Student: This site on YozA sets acidic side chains beside a greasy stretch of helix. How can an antibody Fv cover the nonpolar surface without burying charges unpaired?

The target is: MMVKEEVNPNLSFEDAERMATTFKGLADPTRLKILAVLLQGDACVSELAERVQISQSAVSHQLRLLRHLRFVSARREGQQIIYHIDDEHIEDLFMQAYAHGKHMESVAEER

The starting design is: VH: EVQLQESGPSLVKPSQTLSLTCSVTGDSSRFKEWSWIRKFPGNKLEYMGYIDSDDDAVYHPSLKSRISITRDTSKNQHYLQLSSVTTEDTATYYCANRYGSYWGEGTLVTVSA VL: DIVLTQSPATLSVTPGDSVSLSCRASQSVSIFLHWYQQKSHESPRLLIKYATILVSGIPSRFSGSGSGTDFTLSINSVETEDFGMYFCQQSQSSPSTFGGGTKLEIK

Here is the predicted structure of the unmutated complex.
Amino acid sequence: MMVKEEVNPNLSFEDAERMATTFKGLADPTRLKILAVLLQGDACVSELAERVQISQSAVSHQLRLLRHLRFVSARREGQQIIYHIDDEHIEDLFMQAYAHGKHMESVAEER
Amino acid sequence: EVQLQESGPSLVKPSQTLSLTCSVTGDSSRFKEWSWIRKFPGNKLEYMGYIDSDDDAVYHPSLKSRISITRDTSKNQHYLQLSSVTTEDTATYYCANRYGSYWGEGTLVTVSA
Amino acid sequence: DIVLTQSPATLSVTPGDSVSLSCRASQSVSIFLHWYQQKSHESPRLLIKYATILVSGIPSRFSGSGSGTDFTLSINSVETEDFGMYFCQQSQSSPSTFGGGTKLEIK
Repeated sequence: MMVKEEVNPNLSFEDAERMATTFKGLADPTRLKILAVLLQGDACVSELAERVQISQSAVSHQLRLLRHLRFVSARREGQQIIYHIDDEHIEDLFMQAYAHGKHMESVAEER
Repeated sequence: EVQLQESGPSLVKPSQTLSLTCSVTGDSSRFKEWSWIRKFPGNKLEYMGYIDSDDDAVYHPSLKSRISITRDTSKNQHYLQLSSVTTEDTATYYCANRYGSYWGEGTLVTVSA
Repeated sequence: DIVLTQSPATLSVTPGDSVSLSCRASQSVSIFLHWYQQKSHESPRLLIKYATILVSGIPSRFSGSGSGTDFTLSINSVETEDFGMYFCQQSQSSPSTFGGGTKLEIK
């Protein structure tokens, strides 16, 4: 774990609100499954719906929220809209959370 | 698609400053942090450091006294400066995005009298 | 600094063989271990990120496994274009470090 000078021990209310919004946006299993698929490659709505096993309208709804929160972005490829993780920071944030969950699983198994 | 290309001198004299430019072309909107990596003779790779989205740099501790990584966003370029070079700084220098999914072609820099 | 020890240093195989390359970390790097290929006269190419995630466009004969300190890159049925150097990299702790590499060469 890197220690960065950027972390102010007296976190401002505005920074705390931005962080809370970010974590709230990630606090949903369906949105996390969509991000997990996108970690493996960019995808359109129909591909996401198939891989996450929900309707295309449900995927579109979740993508609208994820895009508003700047977790994903879209580009046009011909007639298709292709979604991708907005930037590499979001990927790293997801993987840190995933790694923490695996650590908890390992501790449980040792008991 | 993103392409990276290093440019700069291939020969630098000891005690001088090595200066390299990385030019980024293509759709770079997903990549906001940029790194420099070098490969020594003998296939040893060293992660030299990166510049973050706020233009703050993080450096390898062994280099921090003589390295500078900077960026000019308007030119889609980022730069490496390594001062007080010695023959031990002879290496192929690569630029890459921070997480290593895209690399430049690399440029061999020889430090010789 | 976290030291990554790759073994073997050189692996000589015939196309069609299946191989495993080892990377061991001096302390836990969790899943923050990445694999690169570097062929002669080319730049490094990211193959596997976060220990197990195959990068888009990389052939499915490549796979990664492990967590913590012991990691493996596997190549199922080596092809002639696979010969070259393979490096692991950890991004858990600063400074990020690379292993010494494994040379995969034709027998």

Tutor: The structures and outcomes here are all computed, not measured. Numbering is sequential along each chain. Binder residues are marked heavy or light, and the rest are YozA's.

Student: Heavy N97 hydrogen-bonds to E88, and heavy Y99 lies against E88 and D92. Is heavy N97Q+Y99F likely to gain or lose affinity?

Tutor: Likely to lose it, so the start remains the current lead. Heavy Q97 only grazes E88, heavy F99 loses steady contact, and heavy K32's salt bridge to D87 goes. Loosening this acidic patch probably explains it.

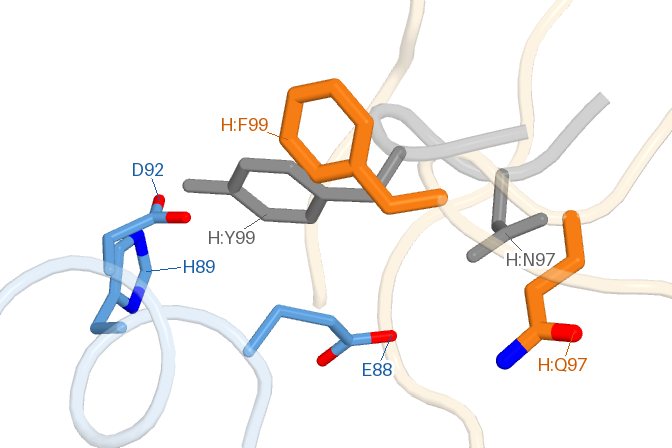
Heavy N97Q+Y99F near E88, H89 and D92, with old side chains gray, new ones orange and target residues blue. These views use one predicted model apiece and draw its polar contacts as dashes; the discussion ignores those that don't recur across predictions.

Student: Heavy F31 also touches E88, while light S93 has no steady partner. Does heavy F31Y+Y99L + light S93N gain or lose affinity?

Tutor: It gains predicted affinity and becomes the current lead. Heavy L99 meets E88 and E91, heavy Y31 skims E88, and light N93 skims M2. Heavy K32 and E33 gain backbone hydrogen bonds to E88, suggesting better seating, though no single swap can take credit.

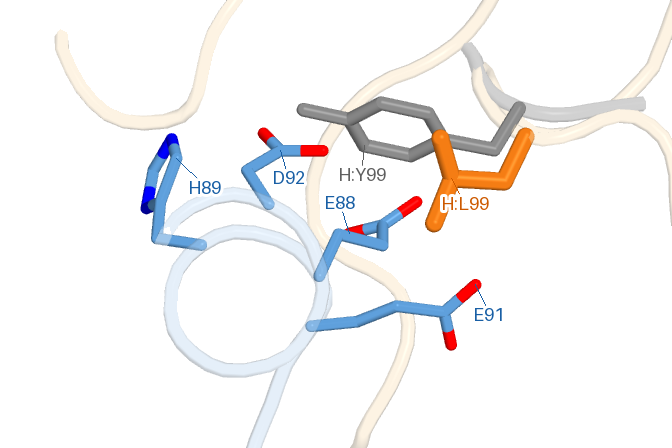
Heavy Y99L beside E88, H89, E91 and D92.

Student: Light L54 brushes Q40, and light S96 touches M2. Does light L54S+S96W hurt or help?

Tutor: Neither, by prediction, so it isn't kept. Light S54 still brushes Q40, but light W96 leaves M2. The new backbone bonds go too, perhaps offset by heavy N97 bonding to E88.

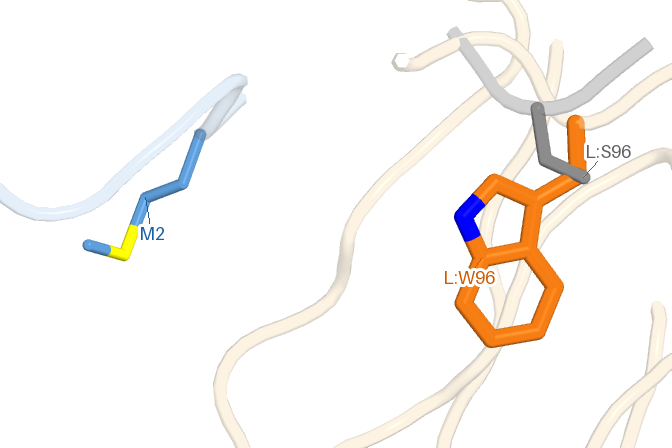
Light S96W beside M2.

Student: Heavy R98 forms a salt bridge with D92, and light F32 covers M1, M95, Q96 and A99. Does heavy R98Y + light F32L leave binding intact?

Tutor: No, predicted binding is badly impaired, and the current lead stays. No reliable pose emerges, so blaming the lost charge pair or smaller nonpolar surface is inference.

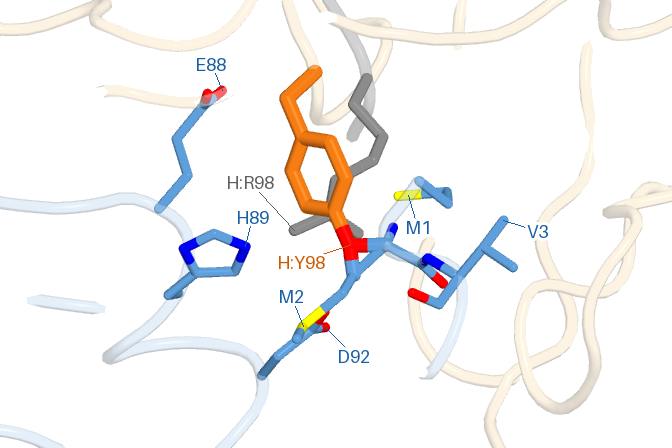
Heavy R98Y near E88, H89 and D92.

Student: Heavy L99 contacts E88 and E91, light S91 bonds backbone to backbone with M1 and M2, and light S94 touches M2. Does heavy L99G + light S91L+S94K weaken the binder?

Tutor: No, modelled binding is about unchanged, and the swaps aren't kept. Both light positions disengage, while heavy G99 makes a backbone bond to E88 that may compensate.

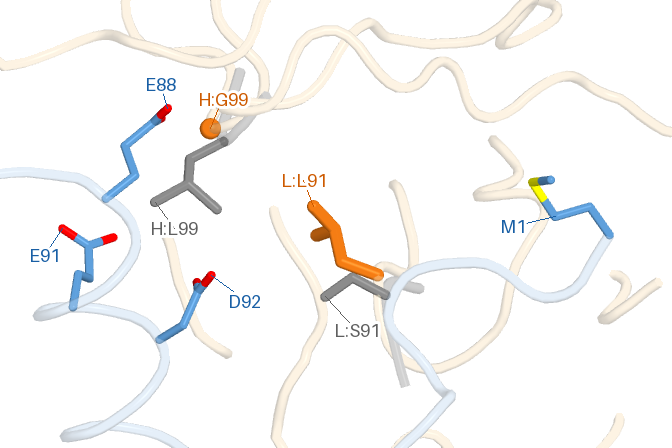
Heavy L99G + light S91L near M1, E88, E91 and D92.

Student: Heavy D52 pairs with K4, which heavy D54 grazes, and heavy R98 pairs with D92. Is heavy D52Y+D54W+R98N likely to gain or lose affinity?

Tutor: Likely to lose a great deal, so it is dropped. The complex can't be placed confidently. Removing two salt bridges while adding bulk is a plausible cause.

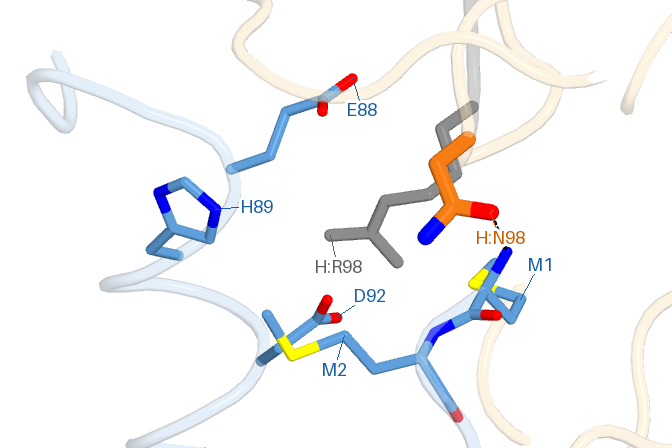
Heavy R98N near E88, H89 and D92.

Student: Heavy Y50 rests on M2 and light I53 on M95. With the D92 partner swapped too, does heavy Y50L+R98N + light I53N gain or lose affinity?

Tutor: Predicted affinity falls sharply, and the current lead stands. Again there is no trustworthy pose. These rounds replacing heavy R98 implicate its salt bridge, though none isolates it.

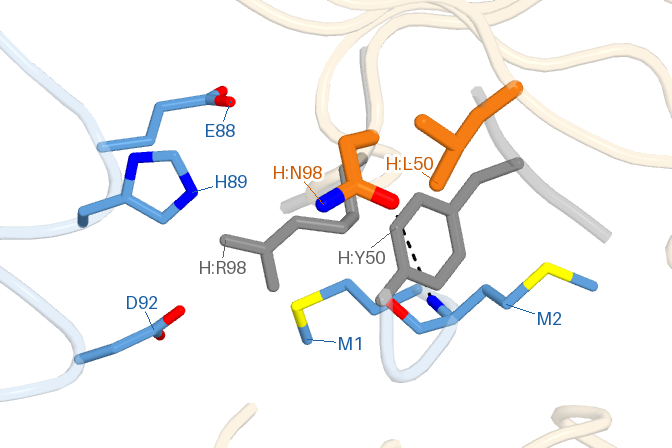
Heavy Y50L+R98N near M2, H89 and D92.

Student: Heavy E33 hydrogen-bonds to E88 and H89, while light Y50 bonds to E91 and touches M95. Does heavy E33M + light Y50I hurt or help?

Tutor: It hurts predicted binding greatly and is discarded. Heavy M33 keeps the backbone bond to E88 and lies against H89, and light I50 touches M95 and Y98. Nonpolar contact apparently can't replace their side-chain hydrogen bonds to H89 and E91.

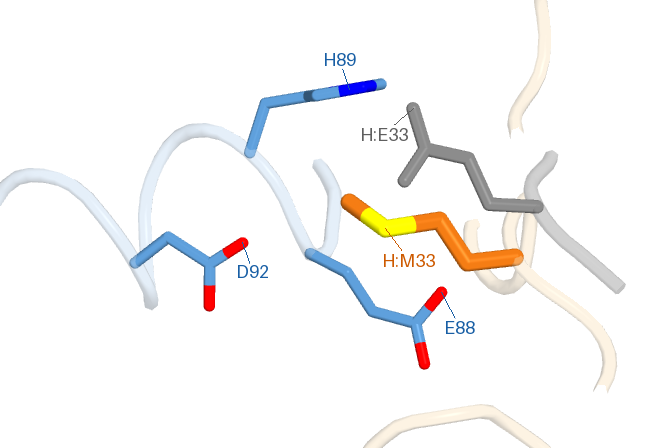
Heavy E33M beside E88, H89 and D92.

Student: Heavy Y50 touches M2, and light S56 skims Q40 and G41. Does heavy Y50M + light S56F leave binding intact?

Tutor: No, modelled binding suffers, so the current lead stays. Heavy M50 leaves M2, light F56 still only skims, and the backbone bonds to E88 go. Similar losses are tolerated in round three, so contacts don't fully explain this.

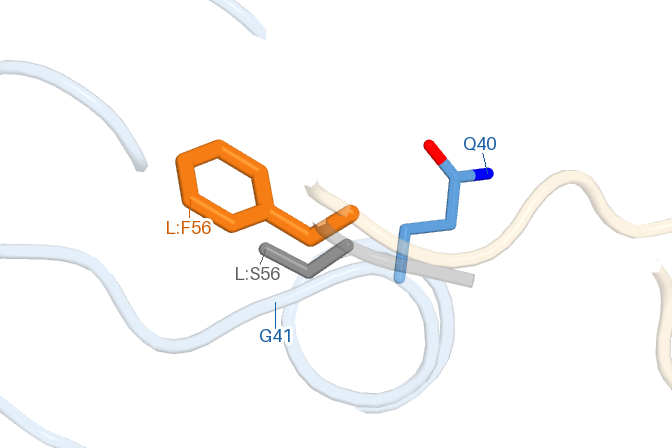
Light S56F beside Q40 and G41.

Student: Heavy D52 pairs with K4, and light S91 and Q92 bond to the target's N-terminal backbone. Does heavy D52Y + light S91V+Q92V make a weaker binder?

Tutor: Yes, weaker by prediction, and it is set aside. Light V91 keeps its backbone bonds, light V92 loses its own, and heavy Y52 trades the salt bridge for a bond to K4's backbone. Either loss could matter.

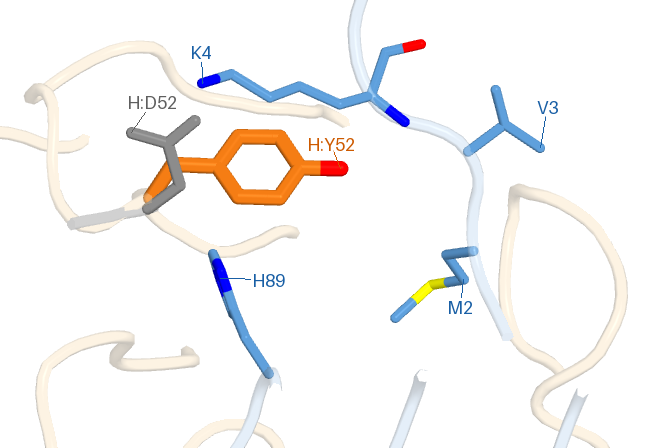
Heavy D52Y near M2, K4 and H89.

Student: Heavy L99 meets E88 and E91, light F32 covers the helix around M95, and light S91 holds M1 and M2. Is heavy L99A + light F32Y+S91D likely to gain or lose affinity?

Tutor: Likely to lose heavily, so nothing carries forward. Without a dependable pose, one guess is that the added hydroxyl or carboxylate sits poorly among methionines.

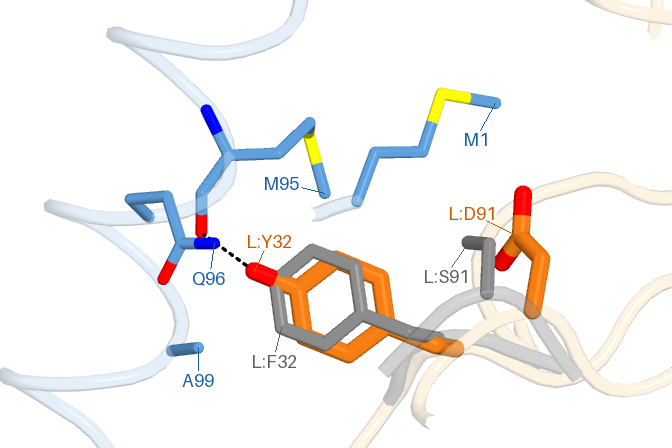
Light F32Y+S91D near M1, M95, Q96 and A99.

Student: Heavy E33 bonds to H89, light I31 touches Y98, A99 and K102, and light L54 brushes Q40. Does heavy E33G + light I31Q+L54G gain or lose affinity?

Tutor: It loses computed affinity and isn't kept. Heavy G33 retains only the backbone bond to E88, light Q31 retains only Y98, and light G54 still brushes Q40. Losing glutamate's grip on H89 and some helix coverage probably costs it.

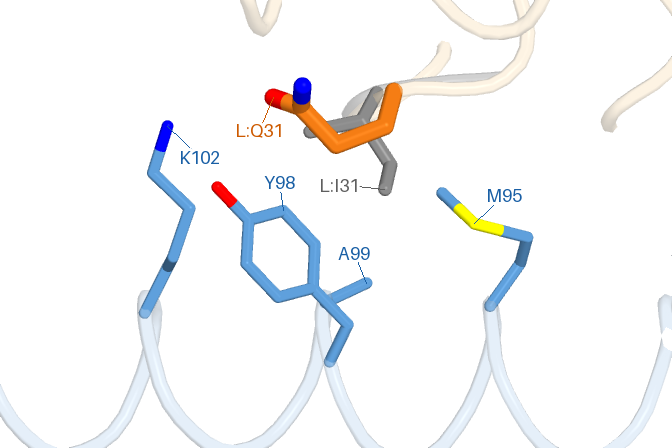
Light I31Q near Y98, A99 and K102.

Student: Heavy S53 grazes H89, while light I31 and F32 cover the helix around A99. Does heavy S53G + light I31P+F32W hurt or help?

Tutor: It hurts predicted binding, so the current lead holds. Heavy G53 disengages, light P31 barely reaches the helix, light W32 touches Q96 and A99, and light I53 leaves M95. Thinner nonpolar coverage may be responsible.

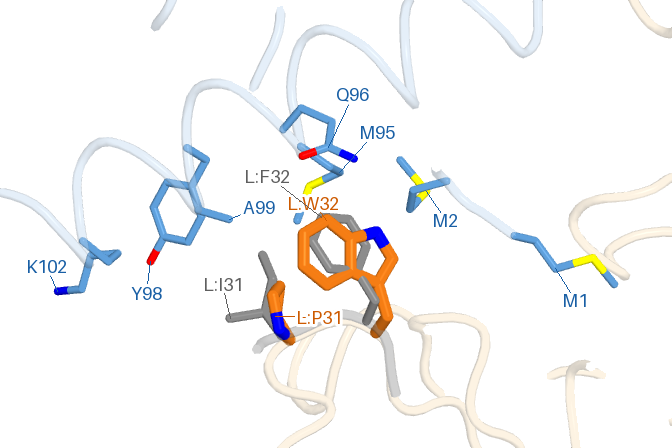
Light I31P+F32W near M95, Q96, Y98 and A99.

Student: Light F32 touches M1, M95, Q96 and A99, light L54 brushes Q40, and light V55 has no steady contact. Does light F32W+L54S+V55I leave binding intact?

Tutor: Yes, and predicted binding improves, making this the current lead. Light W32 lies on M95 and Q96, while light S54 and I55 graze Q40. The broader ring may suit the helix when light I31 remains, but contacts with M2 and K4 are lost, so the gain isn't clearly explained.

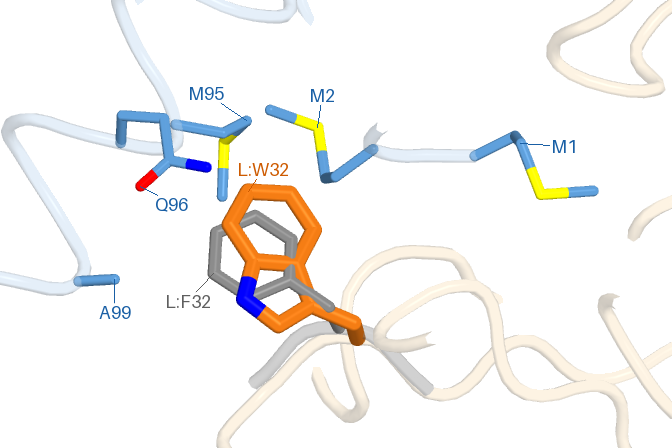
Light F32W near M1, M95, Q96 and A99.

Student: Heavy D27 barely reaches R75, and heavy S28 has no steady partner. Does heavy D27M+S28V weaken the binder?

Tutor: No, it is predicted to be stronger and becomes the current lead. Heavy M27 settles against R75 and H84, heavy Y47 and Y50 pick up M2, and light W32 reaches M1. Methionine's flexible chain plausibly fits the flat faces of arginine and histidine, though heavy V28, still without contact, could help indirectly.

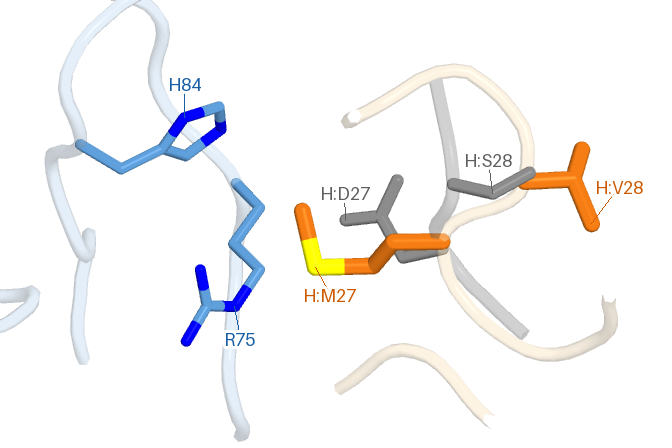
Heavy D27M+S28V beside R75 and H84.

Student: Heavy M27 now touches R75 and H84, heavy E33 holds E88 and H89, and light I55 grazes Q40. Is heavy M27D+E33D + light I55V likely to gain or lose affinity?

Tutor: Likely to lose it, so the current lead stays. Heavy D27 disengages, and light V55 still grazes Q40. Heavy D33 keeps its hydrogen bonds but puts its charge near E88. Lost packing and repulsion may both contribute.

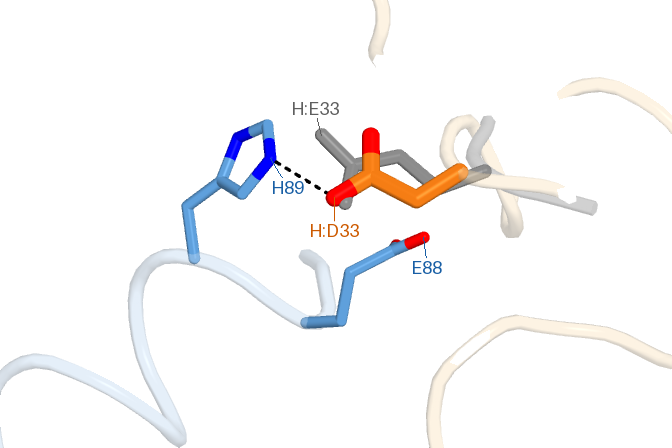
Heavy E33D beside E88 and H89.

Student: Which design comes out best overall?

Tutor: The one carrying heavy D27M+S28V+F31Y+Y99L and light F32W+L54S+V55I+S93N. Its predicted binding is far better than the start's, with a confidently modelled interface.

Its sequence is: VH: EVQLQESGPSLVKPSQTLSLTCSVTGMVSRYKEWSWIRKFPGNKLEYMGYIDSDDDAVYHPSLKSRISITRDTSKNQHYLQLSSVTTEDTATYYCANRLGSYWGEGTLVTVSA VL: DIVLTQSPATLSVTPGDSVSLSCRASQSVSIWLHWYQQKSHESPRLLIKYATISISGIPSRFSGSGSGTDFTLSINSVETEDFGMYFCQQSQNSPSTFGGGTKLEIK

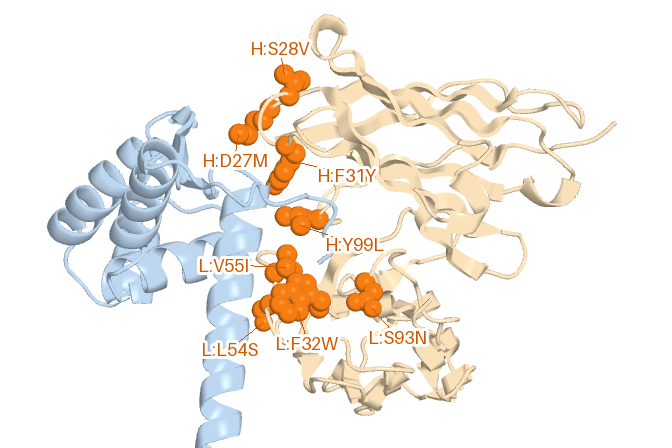
The final complex, with YozA pale blue, the binder pale orange and side chains that differ from the start as orange spheres.

Student: What does this target want from a binder?

Tutor: The predictions favor matched partners for its charges: heavy R98 for D92, heavy R30 for D42, light K49 for E91 and heavy D52 for K4. They also favor hydrogen bonds from heavy E33 to H89 and light Y50 to E91. Around these, they prefer nonpolar packing: light I31, W32 and I53 along the helix from M95 to A99, heavy M27 against R75 and H84, and heavy L99 beside E88 and E91, although glycine is tolerated there.

Because the swaps come in groups, individual roles remain inferences. Still, the predictions argue against removing heavy R98's charge, trading those hydrogen-bonding side chains for greasy ones, shortening heavy E33, or putting proline or a polar residue at light position 31.